Editing a minibinder against a phage T4 protein

The target was the uncharacterized 17.1 kDa protein in the Gp30-rIII intergenic region of Enterobacteria phage T4.

Target sequence: MSELEIRSNFRWPSCALSNFAQWPFVMDGIQFGGLEGFLQGCKVKNVEQQRRIFGLSGLAAQQAGRSYARAQDRGTLFWLGVPFSRYSPAWKELYTNAYFEAAIQNKGFRDALQASKGKVLKHSIASGLTKDDTILTEAEFIDVLNLLRDSL

Starting binder sequence: LSKELLDYVEAVRAARKEFMEAEEAALRRKGKMSPARYRRISDRLEEEIYEILRRLLKEFLEARREARAR

Here is the predicted structure of the unmutated complex.
Amino acid sequence: MSELEIRSNFRWPSCALSNFAQWPFVMDGIQFGGLEGFLQGCKVKNVEQQRRIFGLSGLAAQQAGRSYARAQDRGTLFWLGVPFSRYSPAWKELYTNAYFEAAIQNKGFRDALQASKGKVLKHSIASGLTKDDTILTEAEFIDVLNLLRDSL
Amino acid sequence: LSKELLDYVEAVRAARKEFMEAEEAALRRKGKMSPARYRRISDRLEEEIYEILRRLLKEFLEARREARAR
């Protein structure tokens, strides 16, 4: 059984499946720079700052998210100022929508997903992190990618 | 892109638009109601959109399964 380790600095298609990849998309009338911007922005209570971070991708999004880490309420995420639980089914539906939109709107993301077929997806850098440690665990990330890959 | 997938994505977009409009309407009235009442309205809206999106995904997966069996 062949494995595919997903990391932003690995060769294609691994890098193209990473949250750092620049797959811009529109969802709920918001412009996202990529999935990293979506994820980091969801930690941010202030709507103006959230929209700014949503528009970032890759390292810029990650660095901006670190700048707000101390203000981040553990287990609480925000959507346009409305708080919700990281543990709720609402979070799963929201990030699932984001991944689908990224794939619908970006052929490059779809091509990478197709190229990964037949391989067991891994993201070992996040291995061992629980839902208390991160807003998106390895299992959550891999599960949504598998759903998306099987949906194309 | 398959018809089933595009139909699913469009249905999700429509449902989320209605949810966002309802949340915005509730937020505009927040100062005119108790915090407890606002929380109940917000929680109900979140539950409603979750149930709709869960149903849409289930219907999509079924439609995709049927399309692949053809």

All structures and binding effects described here were predicted by a model, and none was measured in an experiment.

Variant 1. L1Y/R16L was far less likely to bind, by the model, than the starting binder, which remained the parent sequence. The binder's N-terminal Leu1 had rested against target Ile104 and Arg110, while Arg16, in the first helix, had formed a salt bridge with target Asp28. The variant could not be placed reliably. Leucine cannot replace that charge pair, and tyrosine may have been too bulky, so either edit could have been responsible.

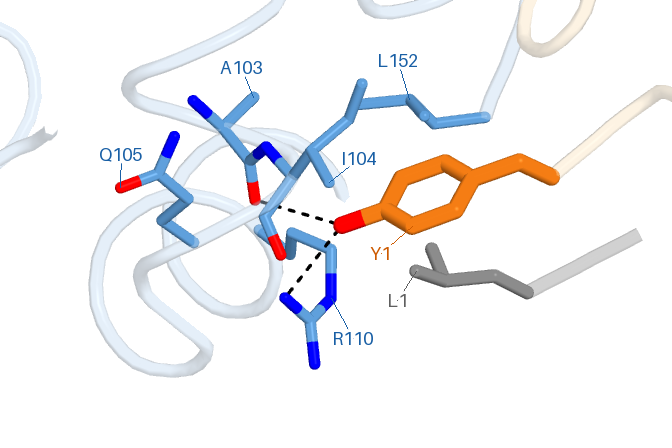
L1Y near target Ile104 and Arg110, with the old side chain in gray, the new one in orange and target residues in blue. Throughout, dashed lines are the polar contacts of just the one model drawn; the text counts only contacts that most of the models share.

Variant 2. E46V/L53Y came out behind in the prediction. In the binder's second helix, Glu46 had grazed target Val82, Pro83 and Phe84, whereas valine only brushed target Ala90. Tyr53 lay against target Glu93, as leucine had. Valine's short reach and poor fit in helices offered one possible explanation, though neither edit was tested alone.

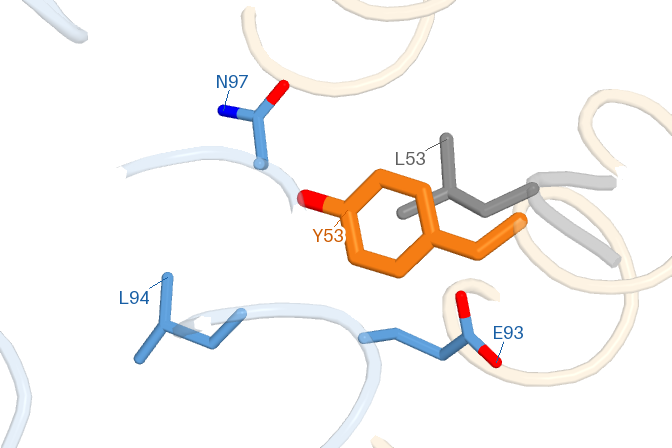
L53Y beside target Glu93, Leu94 and Asn97.

Variant 3. With L57V/F60Q, the design fell far behind in the prediction. Binder Leu57 and Phe60 had seated the second helix against target Leu147 and Ser151, and no dependable arrangement emerged without them. Shortening one side chain and making the other polar probably removed too much nonpolar surface.

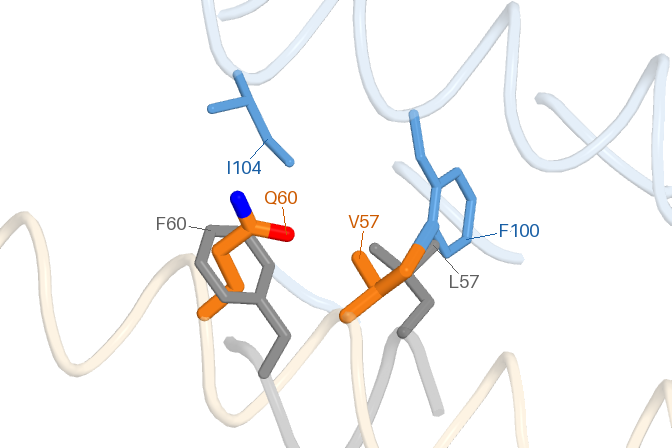
L57V/F60Q near target Phe100 and Ile104, with the old binder laid onto the new pose.

Variant 4. The model rated E46V/R68N less likely to bind. Binder Arg68 had hydrogen-bonded to the target backbone at Asp150 and Leu152, despite lying near the target's positively charged Lys117. Neither new side chain held a lasting contact. This second setback involving Val46 cast suspicion on it, although the lost hydrogen bonds could also have mattered.

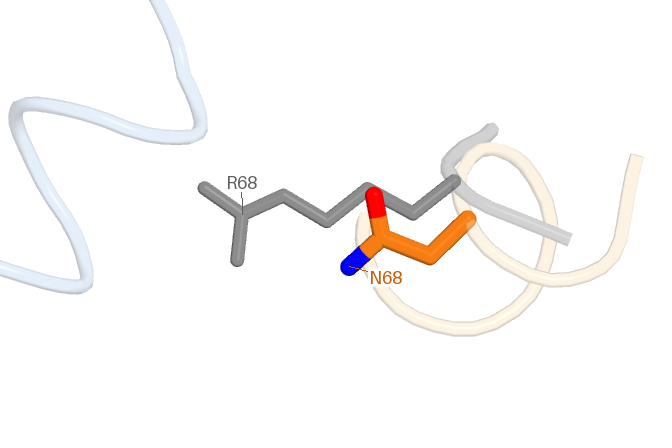
R68N, with the old binder laid onto the new pose and no target residue close enough to draw.

Variant 5. L27I/E47S/R64L came out far behind in the prediction. Binder Arg64 had hydrogen-bonded to target Ser151 and the backbone of Asp150, while leucine simply leaned on Ser151. Binder positions 27 and 47 had no consistent contact before or after. The lost bonds were the clearest local change, but the contacts did not establish what caused so large a drop.

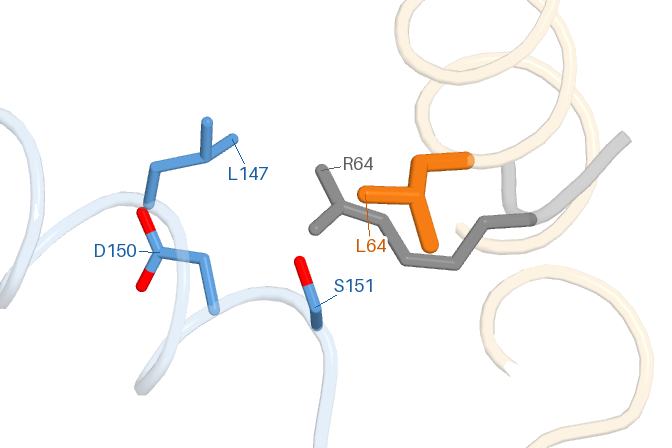
R64L beside target Leu147, Asp150 and Ser151.

Variant 6. V9M/R16H/L57V made the design far less likely to bind, by the model. The original residues had met target Ile104, Asp28 and Leu147, respectively, and the new placement was too uncertain to interpret. Histidine, being shorter and mostly neutral, probably substituted poorly in the salt bridge, while the other edits may have disturbed the hydrophobic fit.

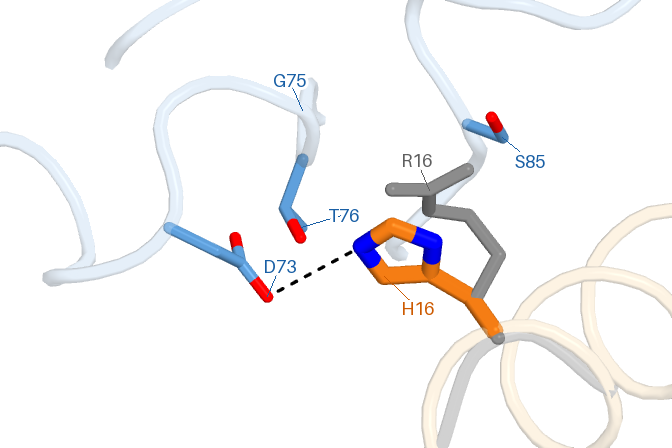
R16H near target Asp73, Thr76 and Ser85, with the old binder laid onto the new pose.

Variant 7. The prediction put L5W/L57W behind the parent sequence. Binder Leu5 had packed against target Phe100 and Ile104, and Leu57 against target Leu147. The binder now sat differently, with Trp5 on target Glu93, Leu94 and Asn97, and Trp57 on target Trp79, Val82, Phe84 and Leu94. The large rings may not have fitted where the leucines had been.

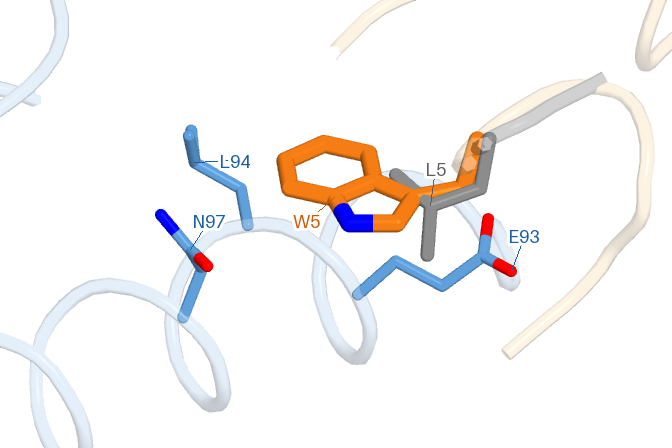
L5W near target Glu93, Leu94 and Asn97, with the old binder laid onto the new pose.

Variant 8. L1W/F60L was far less likely to bind, by the model. The binder had used Leu1 to reach target Ile104 and Arg110, and Phe60 to cover target Ser151, and it now had no reliable placement. As in earlier setbacks, an added ring at position 1 or a missing ring at position 60 was a plausible cause.

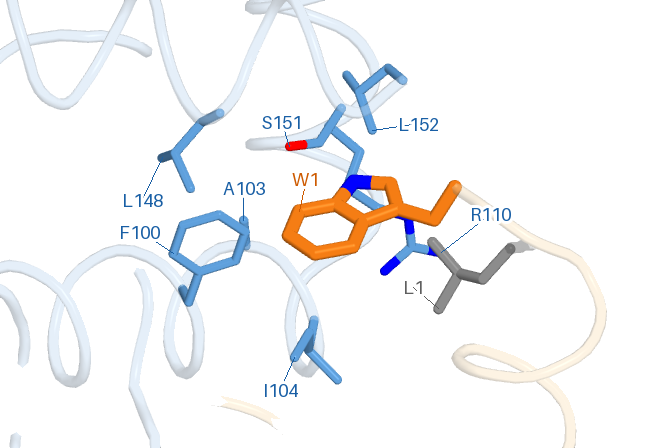
L1W among target Phe100, Ile104, Arg110 and Leu152.

Variant 9. F60H/R64L came out about level in the prediction and was not kept. Binder His60 retained a ring and hydrogen-bonded to target Ser151, while Leu64 touched that serine without arginine's hydrogen bonds. Either histidine compensated or Arg64 mattered less than its contacts suggested.

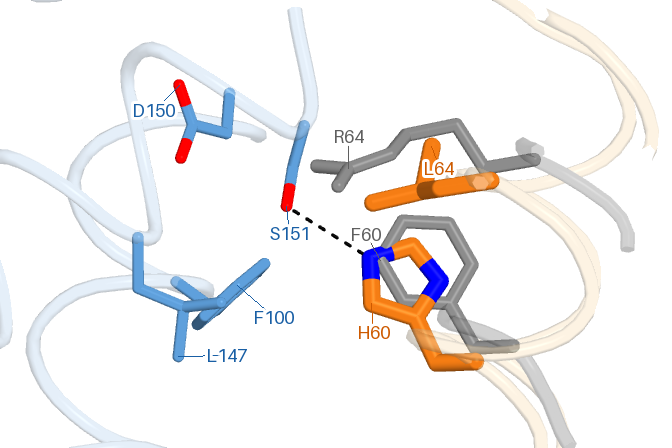
F60H/R64L beside target Phe100, Leu147, Asp150 and Ser151.

Variant 10. E23L/R64L/R68N was about as likely to bind, by the model, so the parent sequence stood. Binder Leu23 took over glutamate's contact with target Val82, Leu64 lay on target Ser151, and Asn68 found no regular partner. Losing both arginines at no evident cost suggested that their hydrogen bonds to the target's C-terminal end were dispensable.

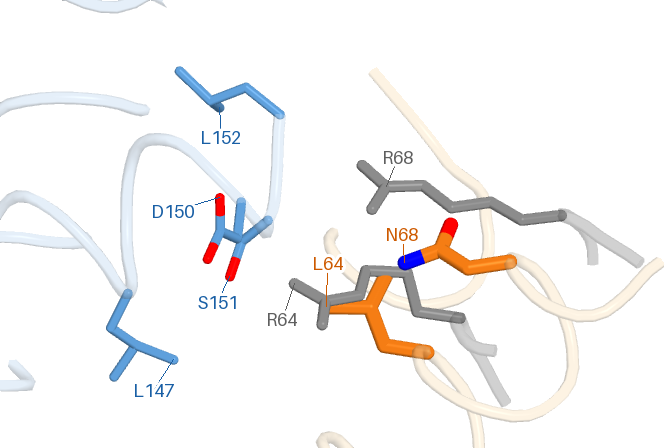
R64L/R68N near target Asp150, Ser151 and Leu152.

Variant 11. L53M/E66R came out ahead in the prediction and became the parent sequence. Binder Met53 kept leucine's contact with target Glu93 and also reached Asn97, one turn along the same target helix. Its longer, flexible chain may have followed that surface better. Binder position 66 made no persistent contact either way, but its charge reversal could also have contributed.

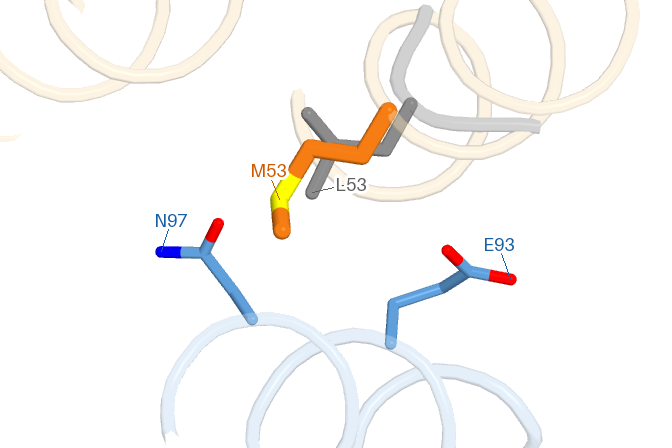
L53M beside target Glu93 and Asn97.

Variant 12. Y38F/M53Q was slightly more likely to bind, by the model, and both edits were carried forward. Binder Gln53 gave up the contact with target Asn97 but stayed against Glu93 and hydrogen-bonded to its backbone, which methionine's side chain cannot do. Binder Phe38 skimmed target Val82, as tyrosine had. The new bond was a possible source of the small gain, though it was not isolated.

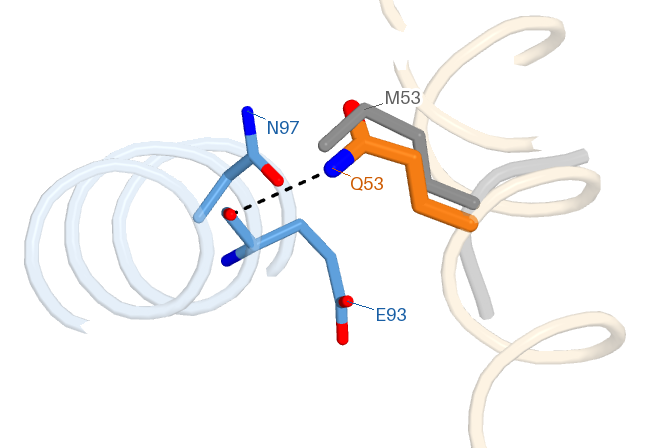
M53Q beside target Glu93 and Asn97.

Variant 13. Y8F/L27F/Q53Y left the prediction essentially unchanged and was set aside. Binder Phe8 stayed on target Phe100 without its hydroxyl, and Phe27 replaced leucine against target Val82. Tyr53 lost the backbone hydrogen bond but lay across target Glu93 and Thr96, while binder Arg16 gained a salt bridge to Glu93. Gains and losses may have cancelled.

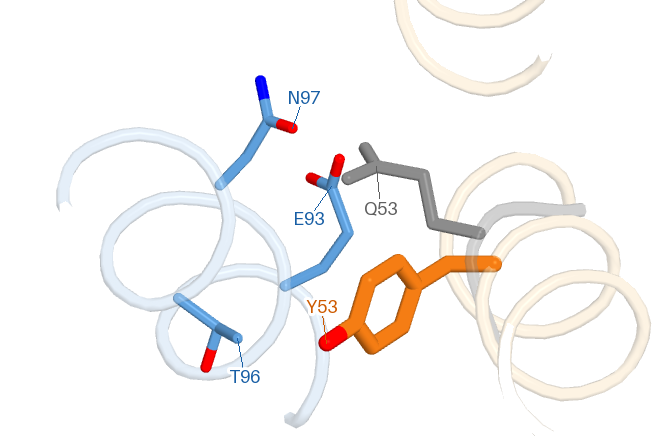
Q53Y near target Glu93, Thr96 and Asn97.

Variant 14. E23L/F60H/R64L roughly tied with the parent sequence in the prediction and was not adopted. Binder Leu23 only brushed target Trp79, Leu80 and Val82, where glutamate had rested on Val82. His60 again hydrogen-bonded to target Ser151, with Leu64 alongside, suggesting that this serine accepted either polar or nonpolar neighbors.

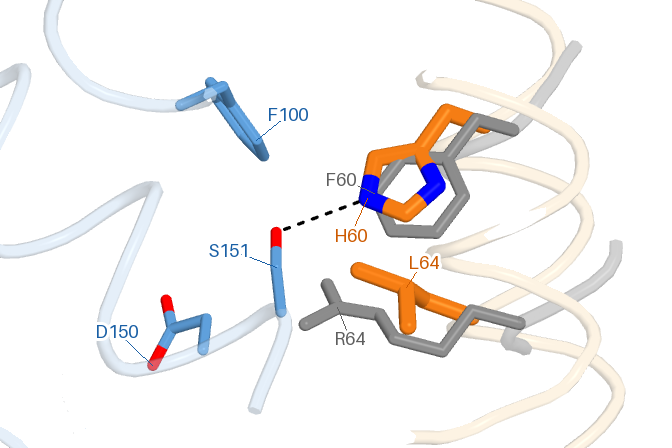
F60H/R64L near target Phe100, Asp150 and Ser151.

Variant 15. By the model, L1V/R54K/L61I made little difference, and it was dropped. Binder Val1 kept the contact with target Arg110 but lost Ile104. Lys54 and Ile61 remained at the fringes of target Glu93 and Leu147, respectively. A smaller aliphatic residue seemed acceptable at the binder's tip.

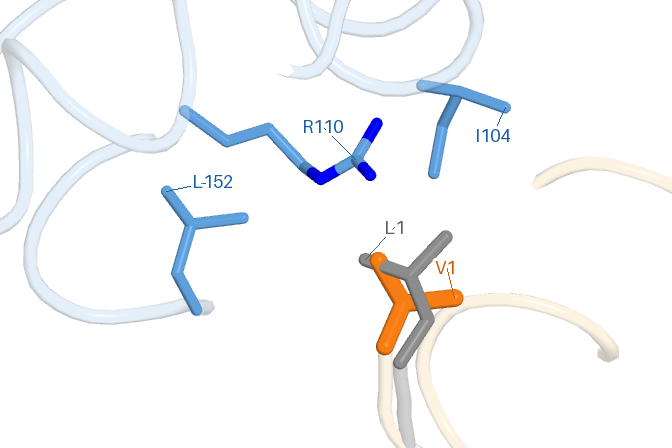
L1V near target Ile104, Arg110 and Leu152.

Variant 16. F38Y/S42T finished about even in the prediction, leaving the parent sequence in place. With its extra methyl group, binder Thr42 settled against target Val82, which serine had only grazed. Tyr38 lightly touched target Val82 and Pro83. Closer packing on this strand brought no net benefit, perhaps because contacts loosened elsewhere.

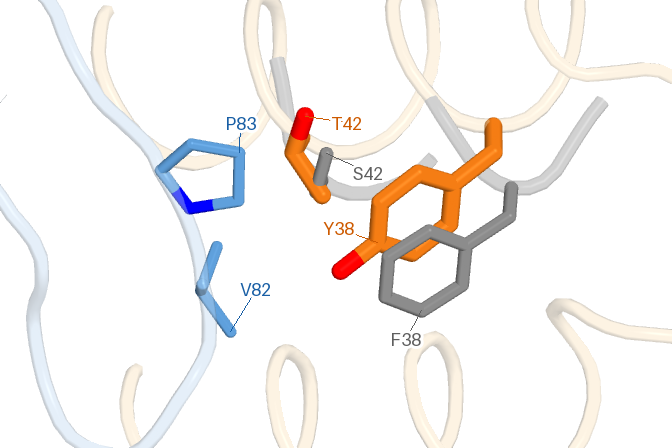
F38Y/S42T beside target Val82 and Pro83.

Variant 17. V9A/Y50A/R64L was more likely to bind, by the model, and became the parent sequence. Binder Ala9 only skimmed target Glu101 and Ile104, where valine had packed against Ile104. Ala50 kept tyrosine's contact with target Pro89 but lost Ala90 and Glu93, and Leu64 stayed on target Ser151 without the bond to Asp150. Meanwhile, binder Glu46 gained target Phe84 and binder Leu57 gained target Phe100. Smaller side chains may have let the helices seat better, but no single edit could be credited.

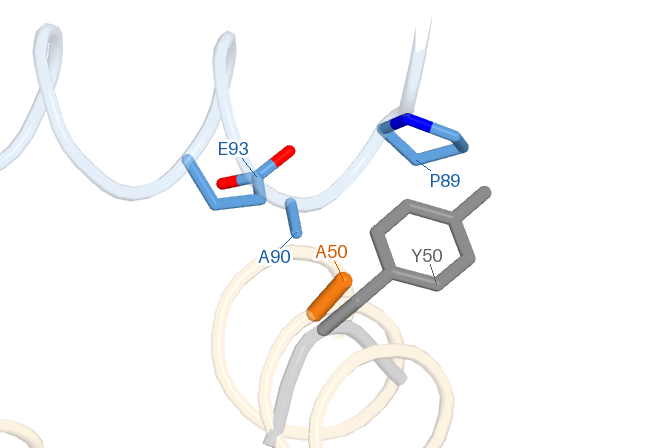
Y50A beside target Pro89, Ala90 and Glu93.

Variant 18. A9H/L27V landed far behind in the prediction. Binder Ala9 had sat near target Glu101 and Ile104, and Leu27 on target Val82, but the variant had no trustworthy pose. Histidine may have crowded position 9, as methionine might have earlier, although valine could also have weakened the helix or its packing.

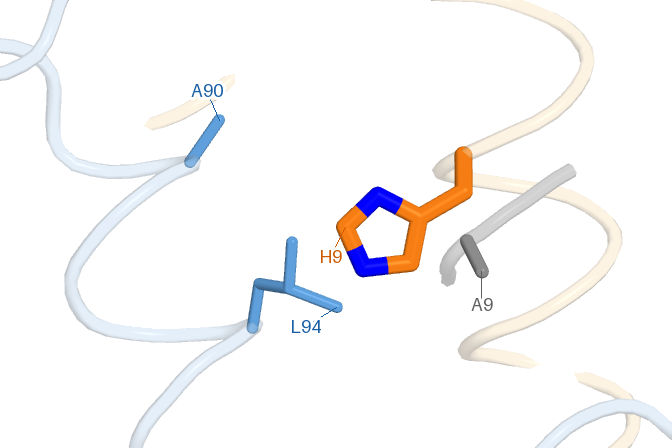
A9H near target Ala90 and Leu94, with the old binder laid onto the new pose.

Variant 19. E46F/R54L/F60H was about as likely to bind as the parent sequence, by the model, and was not retained. Binder Phe46 extended beyond glutamate's contact with target Phe84 to Trp79, Val82 and Ala90. Leu54 remained marginal to target Glu93, and His60 hydrogen-bonded to target Ser151. Binder positions 57 and 60 both lost contact with target Phe100, which may have offset the new aromatic packing.

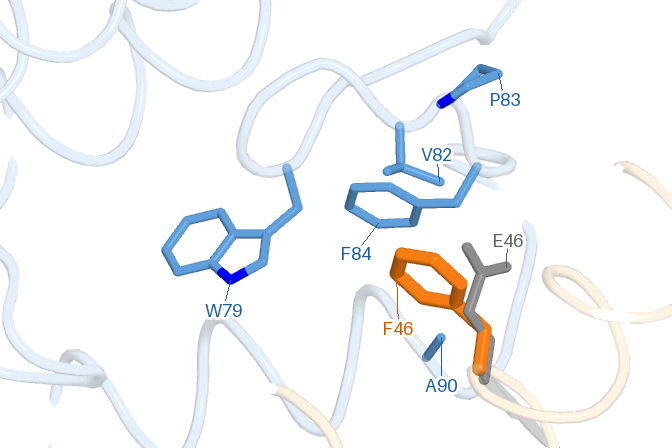
E46F among target Trp79, Val82, Phe84 and Ala90.

The best design overall was variant 17, which carried V9A/Y38F/Y50A/L53Q/R64L/E66R relative to the start. It came out far ahead of the starting binder in the prediction, with a confidently modelled interface.

Final binder sequence: LSKELLDYAEAVRAARKEFMEAEEAALRRKGKMSPARFRRISDRLEEEIAEIQRRLLKEFLEALRRARAR

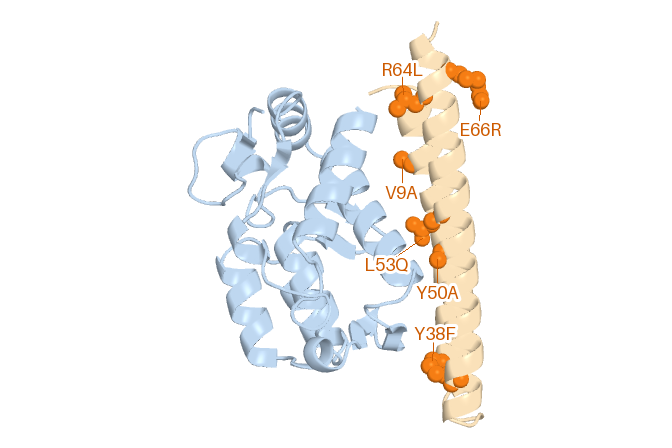
The final complex, with the target in pale blue, the binder in pale orange and side chains that differ from the start as orange spheres.

The predictions favored a hydrophobic core against target Phe100, Ile104 and Leu147, supplied by leucines at binder positions 1, 5 and 57 and rings at 8 and 60. Valine was tolerated at 1, phenylalanine at 8 and histidine at 60. Binder Arg13 and Arg16 paired with target Glu101 and Asp28, while binder Met20, Leu27 and Phe38 covered the target strand bearing Trp79 and Val82. Positions 13 and 20 were never varied, so their importance was inferred from contacts alone.

The favored combinations also placed alanines at binder positions 9 and 50 and glutamine at 53, within hydrogen-bonding reach of the target's Glu93 backbone, while leucine sufficed at 64. Because edits always came in groups, the warnings were tentative. The predictions favored avoiding large rings at binder positions 1, 5 and 57, bulky residues at 9, valine at 46 or 57, and the loss of either the ring at 60 or the positive charge at 16.